# Reshaping a minibinder against a sulfurtransferase

The starting design is a 78-residue helical minibinder that rests its second and third helices against a sulfurtransferase from Gammaproteobacteria.

Target: MLAELARDEDGFLINRNQWSEGVAEAMALEDGLTLTASHWDIIYFMQAYYDEFNHQPNARLFARAIKKKLGAEKGASIYLYKLFPDGPLKYANKYAGLPIPPSCI

Starting design: GSLSEFIREIEEELFEKVERQIEEYREEYADNRDIREILDEYSQELNSVKDLSPEEKYKLLEYLEDLLEEEVEEVLAQ

Predicted structure:
């Protein structure tokens, strides 16, 4: 599945139109992560944010925006890092099929 | 046309309003490290907004204005 997709050196999709939930699950599994409903809440949040604003937040704004939309618990650093141990902003965007955020370069 | 120029004008006014709010916070809360960090983050976001279309800028700026106010109020309430 993933071998046939154009991806950058960090494993991010180059063409968002090739994204699907199945692709996201495969990318996460490659990184050692199984996507639960809680992960999907954050991934869909990031897709909606990007679709609304054509923009990617930095890590602080990301957590704050999640707090506003999904509640204080889900915007807390401990919650987000439990879901995405190697960095919530970077990996939520990766599994959302979005570009690597500028603040993660 | 004149509608697109109007939209650009109201977007520019909102951008300047948010910049002014950030500067007012910097002056008022100069001794508050948490607020200074917040303001630095929002200044960075304002720079990234400059590449968006006027309509996209306006939507994001309204959103950022609300978030900034909420964040500062939360720090002050602690």
């Amino acid at each position: 599945m993933l071998a046939e997709l154009a991806r950058d050196e960090d494993g991010f999709l180059i063409n968002r139109n090739q994204w699907s939930e199945g692709v996201a699950e495969a990318m996460a599994l490659e990184d050692g992560l199984t996507l639960t409903a809680s992960h999907w809440d954050i991934i869909y949040f990031m897709q909606a944010y990007y679709d609304e604003f054509n923009h990617q937040p930095n890590a602080r704004l990301f957590a704050r925006a999640i707090k506003k939309k999904l509640g204080a618990e889900k915007g807390a650093s401990i919650y987000l890092y439990k879901l995405f141990p190697d960095g919530p902003l970077k990996y939520a965007n990766k599994y959302a099929g979005l570009p690597i955020p500028p603040s993660c370069i | 046309g004149s509608l697109s120029e109007f939209i650009r004008e109201i977007e520019e006014e909102l951008f300047e309003k948010v910049e002014r709010q950030i500067e007012e916070y910097r002056e008022e809360y100069a001794d508050n490290r948490d607020i200074r960090e917040i303001l630095d983050e929002y200044s960075q976001e304002l720079n990234s907004v400059k590449d968006l279309s006027p309509e996209e800028k306006y939507k994001l700026l309204e959103y950022l204005e609300d978030l900034l106010e909420e964040e500062v109020e939360e720090v002050l309430a602690q």

The binder's Leu60, Tyr63 and Leu64 cover a patch formed by the target's Tyr49, Phe53, His55, Leu61 and Ala65. Further along helix 3, glutamates face the target's arginines and lysines, while helix 2 hydrogen-bonds to the target's His55 and Asn58.

All structures and binding outcomes here are computed, not measured. Each design is compared with the parent, the best design so far. Residues belong to the binder unless identified as the target's.

## L60Y

Q: Leu60, in helix 3, nestles against the target's Phe53 and His55. Could L60Y weaken the interaction?

A: Yes, the predicted loss is large. The variant has no reliable placement on the target, perhaps because tyrosine is too bulky for this spot.

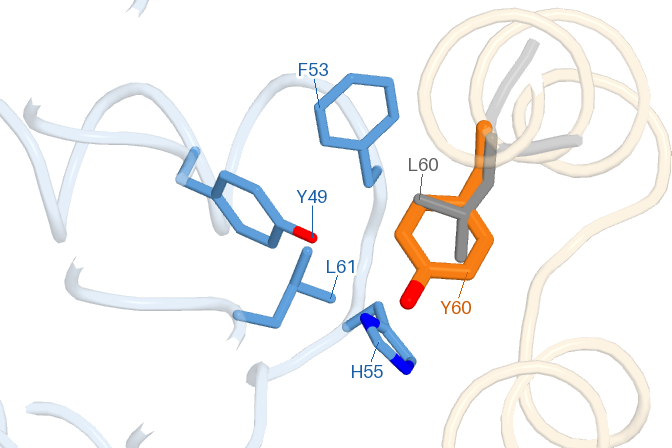
L60Y overlaid on the parent's pose near the target's Phe53 and His55, with the old side chain gray, the new one orange and target residues blue. Here and below, any dashes link polar atoms that lie close in one sampled model; the discussion ignores those that don't recur across predictions.

## V49A

Q: Val49, in helix 2, makes no consistent target contact. True or false: V49A changes binding very little.

A: False; predicted binding deteriorates. Ala49 only grazes the target's His55, and the contacts do not explain the loss.

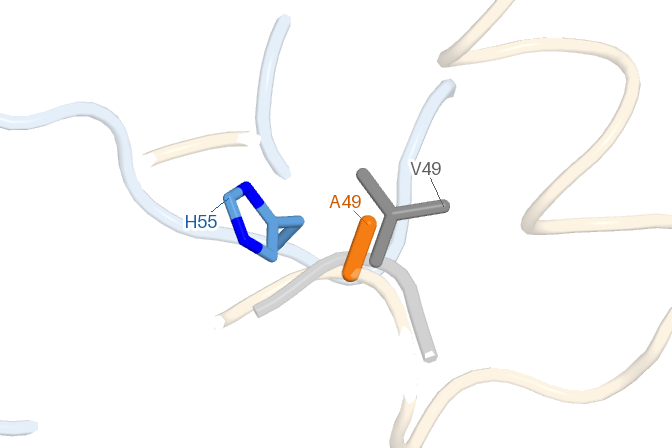
V49A beside the target's His55.

## E41D

Q: Glu41, in helix 2, hydrogen-bonds to the target's Asn58 and leans on its Arg60. What happens to binding with E41D?

A: It probably improves greatly. Asp41 adds a salt bridge to that arginine and hydrogen-bonds to the asparagine through the backbone. The shorter side chain seems to place the same charge better. This becomes the parent.

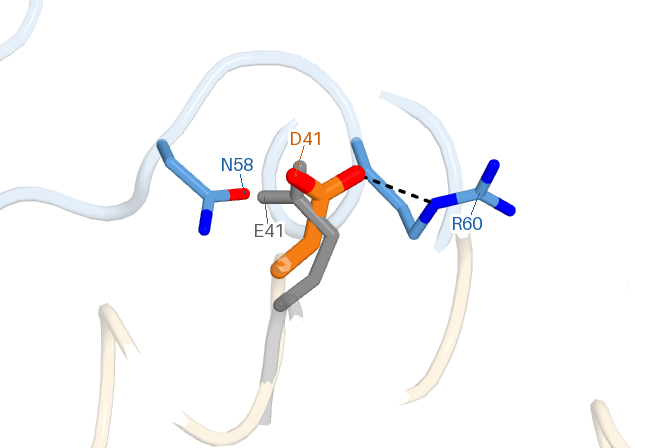
E41D with the target's Asn58 and Arg60.

## E74S

Q: Glu74, near the end of helix 3, forms salt bridges with the target's Arg64 and Lys67. Is E74S beneficial, detrimental or neutral?

A: Strongly detrimental, by prediction. Ser74 loses touch with the target, and Glu71 loses its bridge to the target's Arg60. Asp41 picks up the target's Arg64, but that apparently cannot make up for the missing acid.

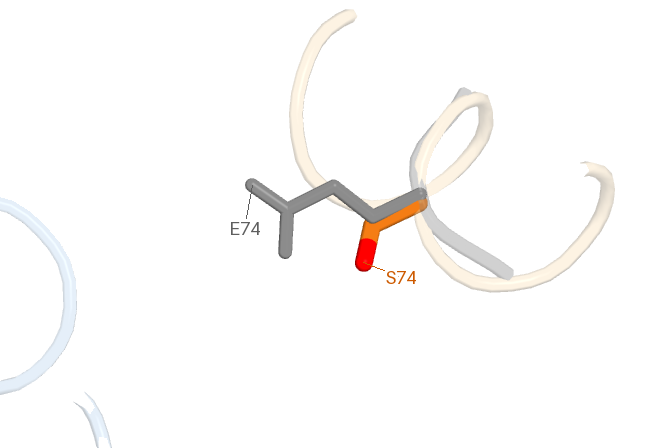
E74S, with the parent overlaid on the new pose.

## E45A

Q: Glu45, in helix 2, hydrogen-bonds to the target's His55 and Asn58 and touches its Leu61. Imagine the parent with only E45A. How would its affinity compare?

A: Predicted affinity is higher. Ala45 makes only faint contacts, while Gln44 gains a hydrogen bond to the target's Asn58. The glutamate's bonds may not have repaid the cost of partly burying its charge. E45A is carried forward.

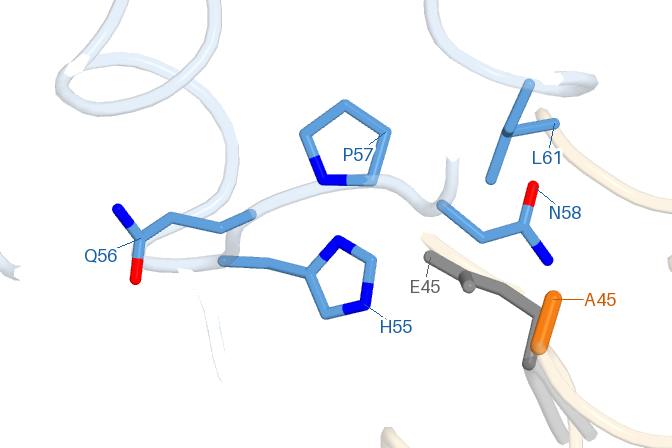
E45A near the target's His55, Asn58 and Leu61.

## E37Q

Q: Glu37, in helix 2, just brushes the target's Arg60. After E37Q, how well does the binder bind?

A: Probably about as well as before. Gln37 makes the same glancing contact, so the charge seems to matter little here. The parent stays.

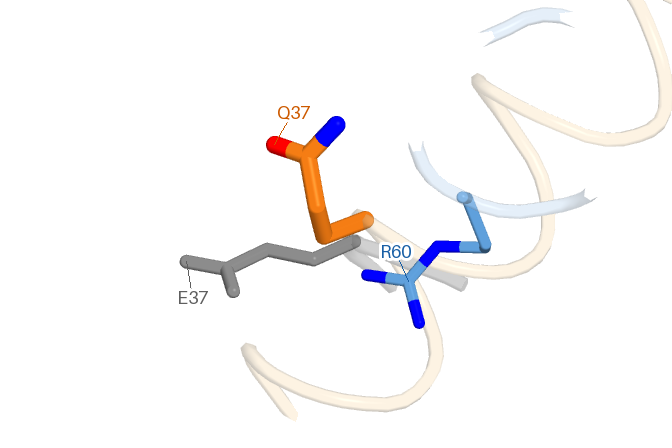
E37Q beside the target's Arg60.

## Q21L+V49A+E56H

Q: Gln21, in helix 1, is off the interface, Val49 grazes the target's His55, and Glu56, in helix 3, hydrogen-bonds to the target's Asn54. Could Q21L+V49A+E56H weaken the interaction?

A: Unlikely; it is predicted to strengthen it. His56 gives up the hydrogen bond but lies against the target's Phe53 and Asn54, while Leu21 and Ala49 make no steady contact. The ring contact may help, but no substitution can take sole credit, and V49A alone was unfavorable in an earlier parent. All three are carried forward.

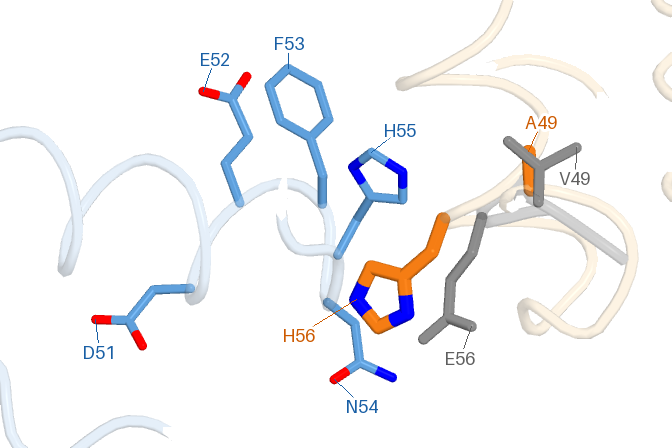
E56H and V49A near the target's Phe53, Asn54 and His55.

## I10L+Q44A+Y63F

Q: Ile10, in helix 1, is off the interface, Gln44 hydrogen-bonds to the target's Asn58, and Tyr63 covers the target's Tyr49, Phe53 and Ala65. True or false: I10L+Q44A+Y63F changes binding very little.

A: True, as modelled. Leu10 stays clear of the target and Ala44 loses the hydrogen bond. Phe63 keeps tyrosine's partners and also reaches the target's Lys68 and Lys69. The effects may be small or may cancel, and the parent stays.

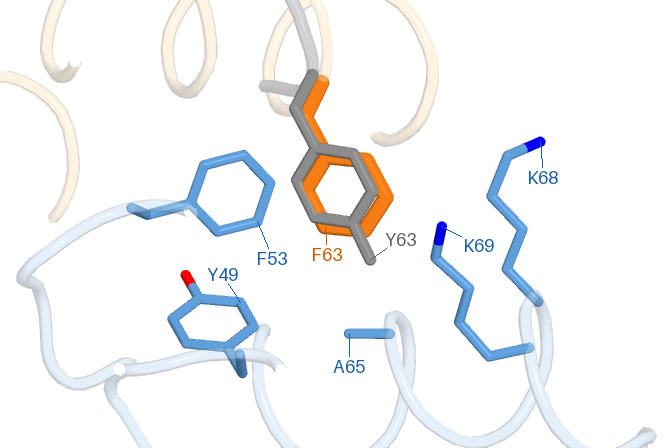
Y63F among the target's Tyr49, Phe53, Ala65, Lys68 and Lys69.

## H56E+Y63I+D66T

Q: His56 touches the target's Phe53 and Asn54, Tyr63 covers the aromatic patch, and Asp66, in helix 3, has no steady partner. What happens to binding with H56E+Y63I+D66T?

A: It probably deteriorates. Glu56 regains its hydrogen bond to the target's Asn54, and Thr66 skims the target's Lys68. Ile63 keeps the target's Phe53 but loses its Tyr49 and Ala65. The missing ring is a plausible cause, though it is not isolated.

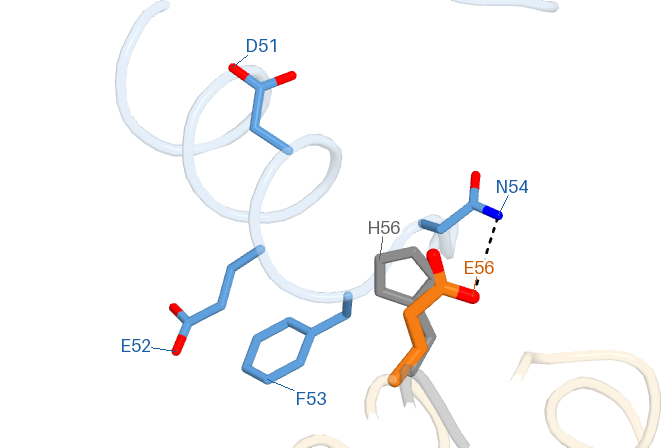
H56E near the target's Glu52, Phe53 and Asn54.

## Y63F

Q: Tyr63 sits against the target's Tyr49, Phe53 and Ala65. Is Y63F on its own beneficial, detrimental or neutral?

A: Neutral, by prediction. Phe63 keeps those contacts and adds the target's Lys68 and Lys69, suggesting that the hydroxyl is dispensable. The parent keeps tyrosine.

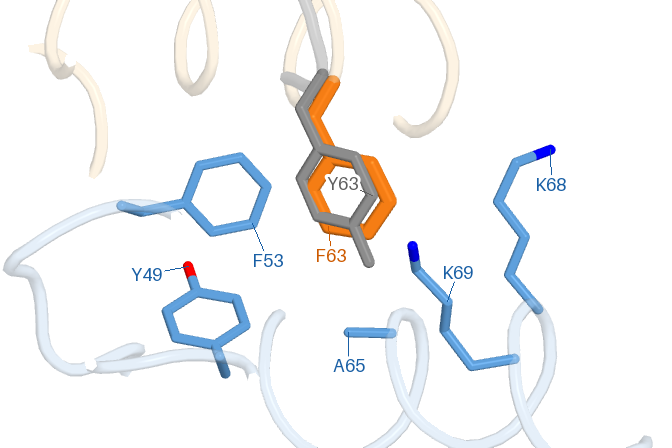
Y63F with the target's Tyr49, Phe53, Ala65, Lys68 and Lys69.

## Y42I+Y63Q+E74L

Q: Tyr42, in helix 2, rests on the target's Arg60, Tyr63 covers the aromatic patch, and Glu74 bridges the target's Arg64 and Lys67. How would affinity compare with Y42I+Y63Q+E74L?

A: Predicted affinity is much lower. Ile42 only brushes the target's Leu61, Gln63 touches just the target's Phe53 and Lys68, and Leu74 has no partner. Losing the acid at 74 could explain much of this, as with E74S, but two rings also disappear.

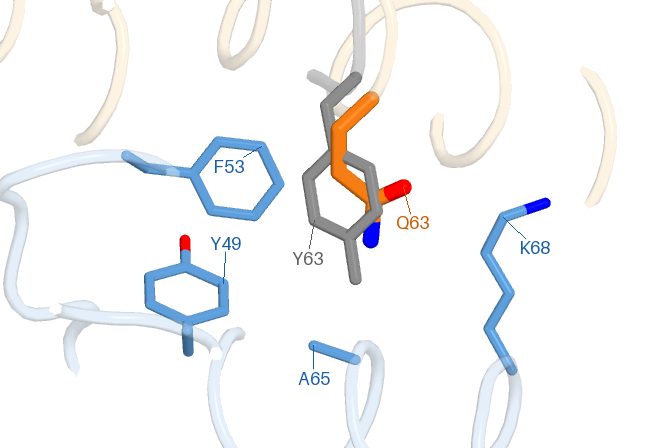
Y63Q near the target's Tyr49, Phe53, Ala65 and Lys68.

## Q44E+H56D+Y63F

Q: Gln44 hydrogen-bonds to the target's Asn58, while His56 and Tyr63 flank the target's Phe53. After Q44E+H56D+Y63F, how well does the binder bind?

A: Probably about as well as before. Glu44 keeps the hydrogen bond, and Asp56 and Phe63 both still touch that phenylalanine. Histidine therefore looks optional at 56. The parent stays.

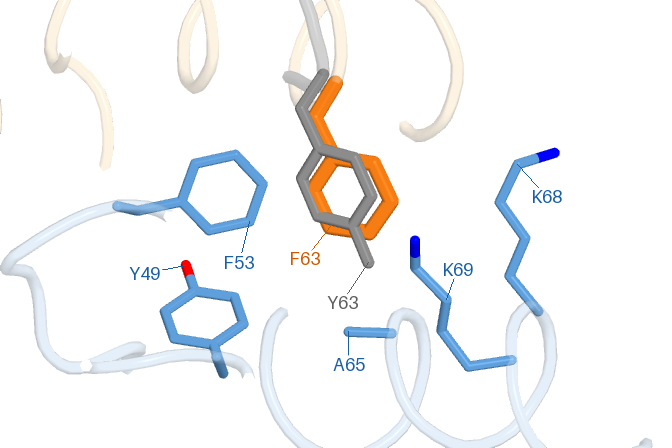
Y63F near the target's Phe53, Ala65 and Lys69.

## D41V+L60I+E70F

Q: Asp41 pairs with the target's Arg60, Leu60 sits against the target's Phe53 and His55, and Glu70 pairs with the target's Lys68. Could D41V+L60I+E70F weaken the interaction?

A: Yes, it likely weakens it severely. No dependable pose emerges. Removing two salt-bridging acids while reshaping a central side chain may be too much, though their shares cannot be separated.

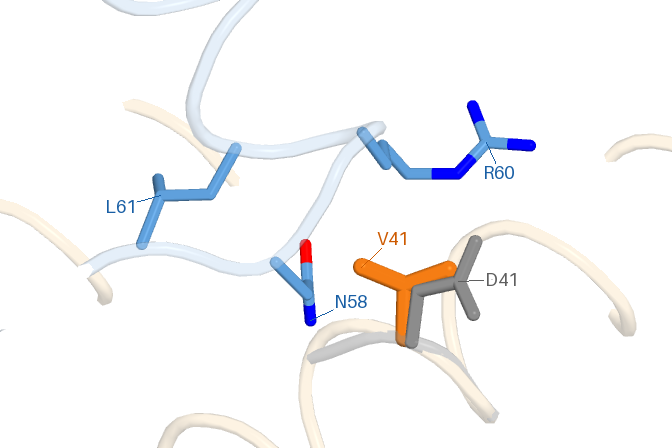
D41V overlaid on the parent's pose near the target's Asn58, Arg60 and Leu61.

## L52Y+Y63I+E71R

Q: Leu52, in the loop before helix 3, touches the target's Asn54 and His55. Tyr63 covers the aromatic patch, and Glu71 bridges the target's Arg60 and Arg64. True or false: L52Y+Y63I+E71R changes binding very little.

A: False; predicted binding deteriorates sharply, and the placement becomes uncertain. Arg71 would face two like charges, which probably repel it, though the bulkier Tyr52 and the lost ring at 63 may contribute.

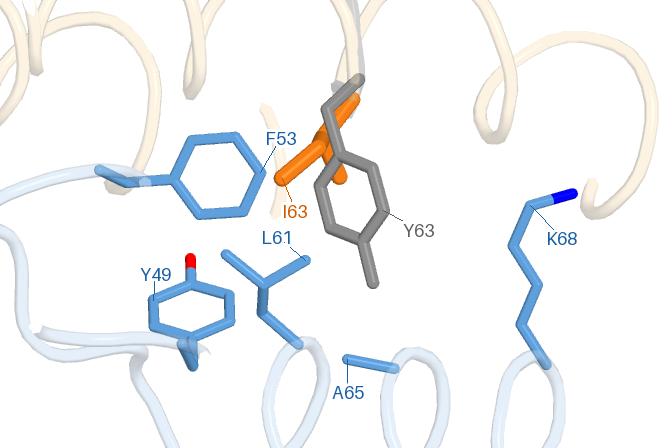
Y63I overlaid on the parent's pose near the target's Tyr49, Phe53 and Ala65.

## Y42D+E71M+E74T

Q: Tyr42 rests on the target's Arg60, while Glu71 and Glu74 between them engage the target's Arg60, Arg64 and Lys67. What happens to binding with Y42D+E71M+E74T?

A: It probably deteriorates greatly. The binder adopts a different pose, in which Asp42 bridges to the target's Arg60, Met71 grazes that arginine and Thr74 hydrogen-bonds to the target's Asn58. The two glutamates may have held helix 3 in position.

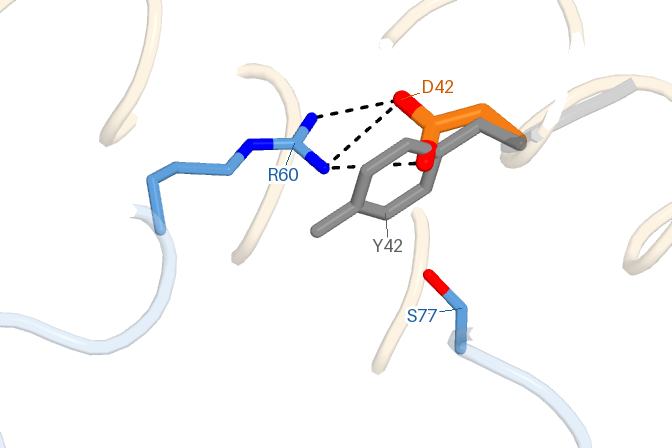
Y42D near the target's Arg60 and Ser77, with the parent overlaid on the new pose.

## D66E

Q: Asp66 makes no consistent target contact. Is D66E beneficial, detrimental or neutral?

A: Neutral, by prediction. The longer Glu66 forms a salt bridge with the target's Lys68, but that lysine already pairs with Glu70, which may be why it adds little. The parent stays.

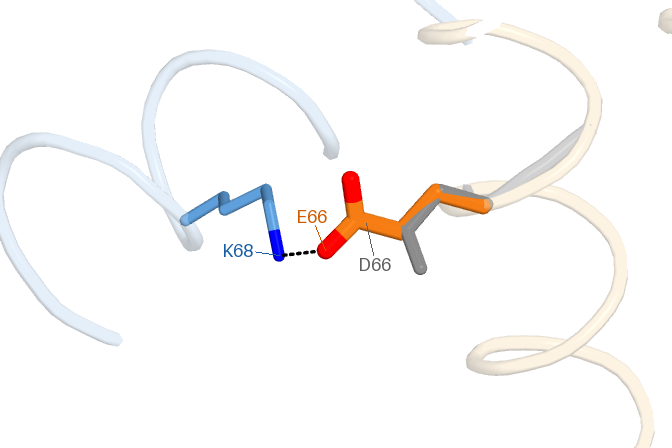
D66E beside the target's Lys68.

## E37R+I38V+L60V

Q: In helix 2, Glu37 brushes the target's Arg60 and Ile38 rests on it. Leu60 meets the target's Phe53 and His55. How would affinity compare with E37R+I38V+L60V?

A: Predicted affinity is lower. All three keep their partners, though Leu52 slips off the target's Asn54. The smaller valines may fit less snugly, and Arg37 puts a positive charge near a target arginine; either could contribute.

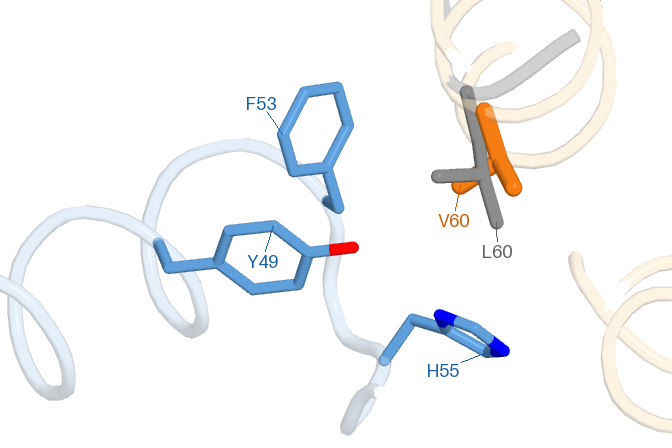
L60V near the target's Tyr49, Phe53 and His55.

## I38W

Q: Ile38 lies against the target's Arg60. After I38W, how well does the binder bind?

A: Probably less well than before. Trp38 still touches that arginine, but Tyr42 no longer does, and the target's Arg64 trades its salt bridge with Glu71 for one with Glu70. The large ring seems to disturb its neighbors.

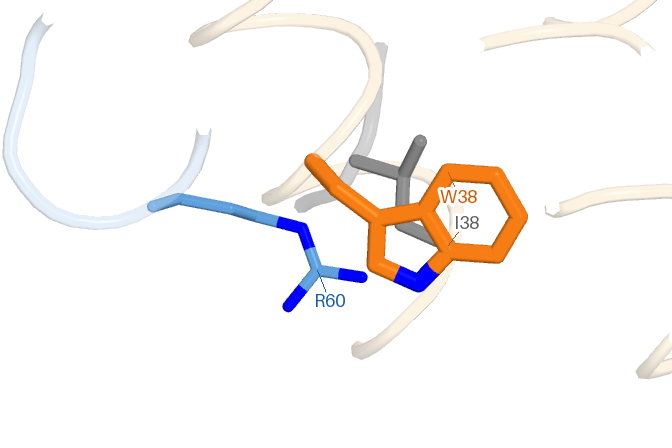
I38W beside the target's Arg60.

## What this target wants from a binder

The best design carries Q21L+E41D+E45A+V49A+E56H and is predicted to bind far better than the start, with a confidently modelled interface.

Final design: GSLSEFIREIEEELFEKVERLIEEYREEYADNRDIREILDDYSQALNSAKDLSPEHKYKLLEYLEDLLEEEVEEVLAQ

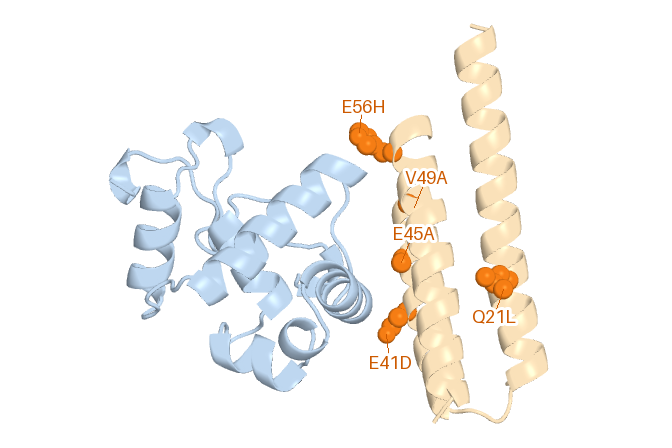
The final complex, with the target pale blue, the binder pale orange and side chains that differ from the start as orange spheres.

The predictions favor acids facing the target's Arg60, Arg64, Lys67 and Lys68. Single substitutions support aspartate at binder position 41 and glutamate at 74. Glu71 and Glu70 complete the network, although they were only changed alongside other residues.

Over the target's Tyr49, Phe53, His55 and Ala65, the predictions favor leucine at binder position 60 and an aromatic ring at 63, either tyrosine or phenylalanine. In helix 2, they prefer alanine to glutamate at 45, and isoleucine to tryptophan at 38. Positions 37, 44, 56 and 66 appear to allow some variation.

The modelled results argue against bulky rings at 38 or 60, and against removing or reversing the charges that face the target's basic residues. Extra contacts alone are a poor guide: a new salt bridge at 66 leaves predicted binding level, while giving up hydrogen bonds at 45 improves it.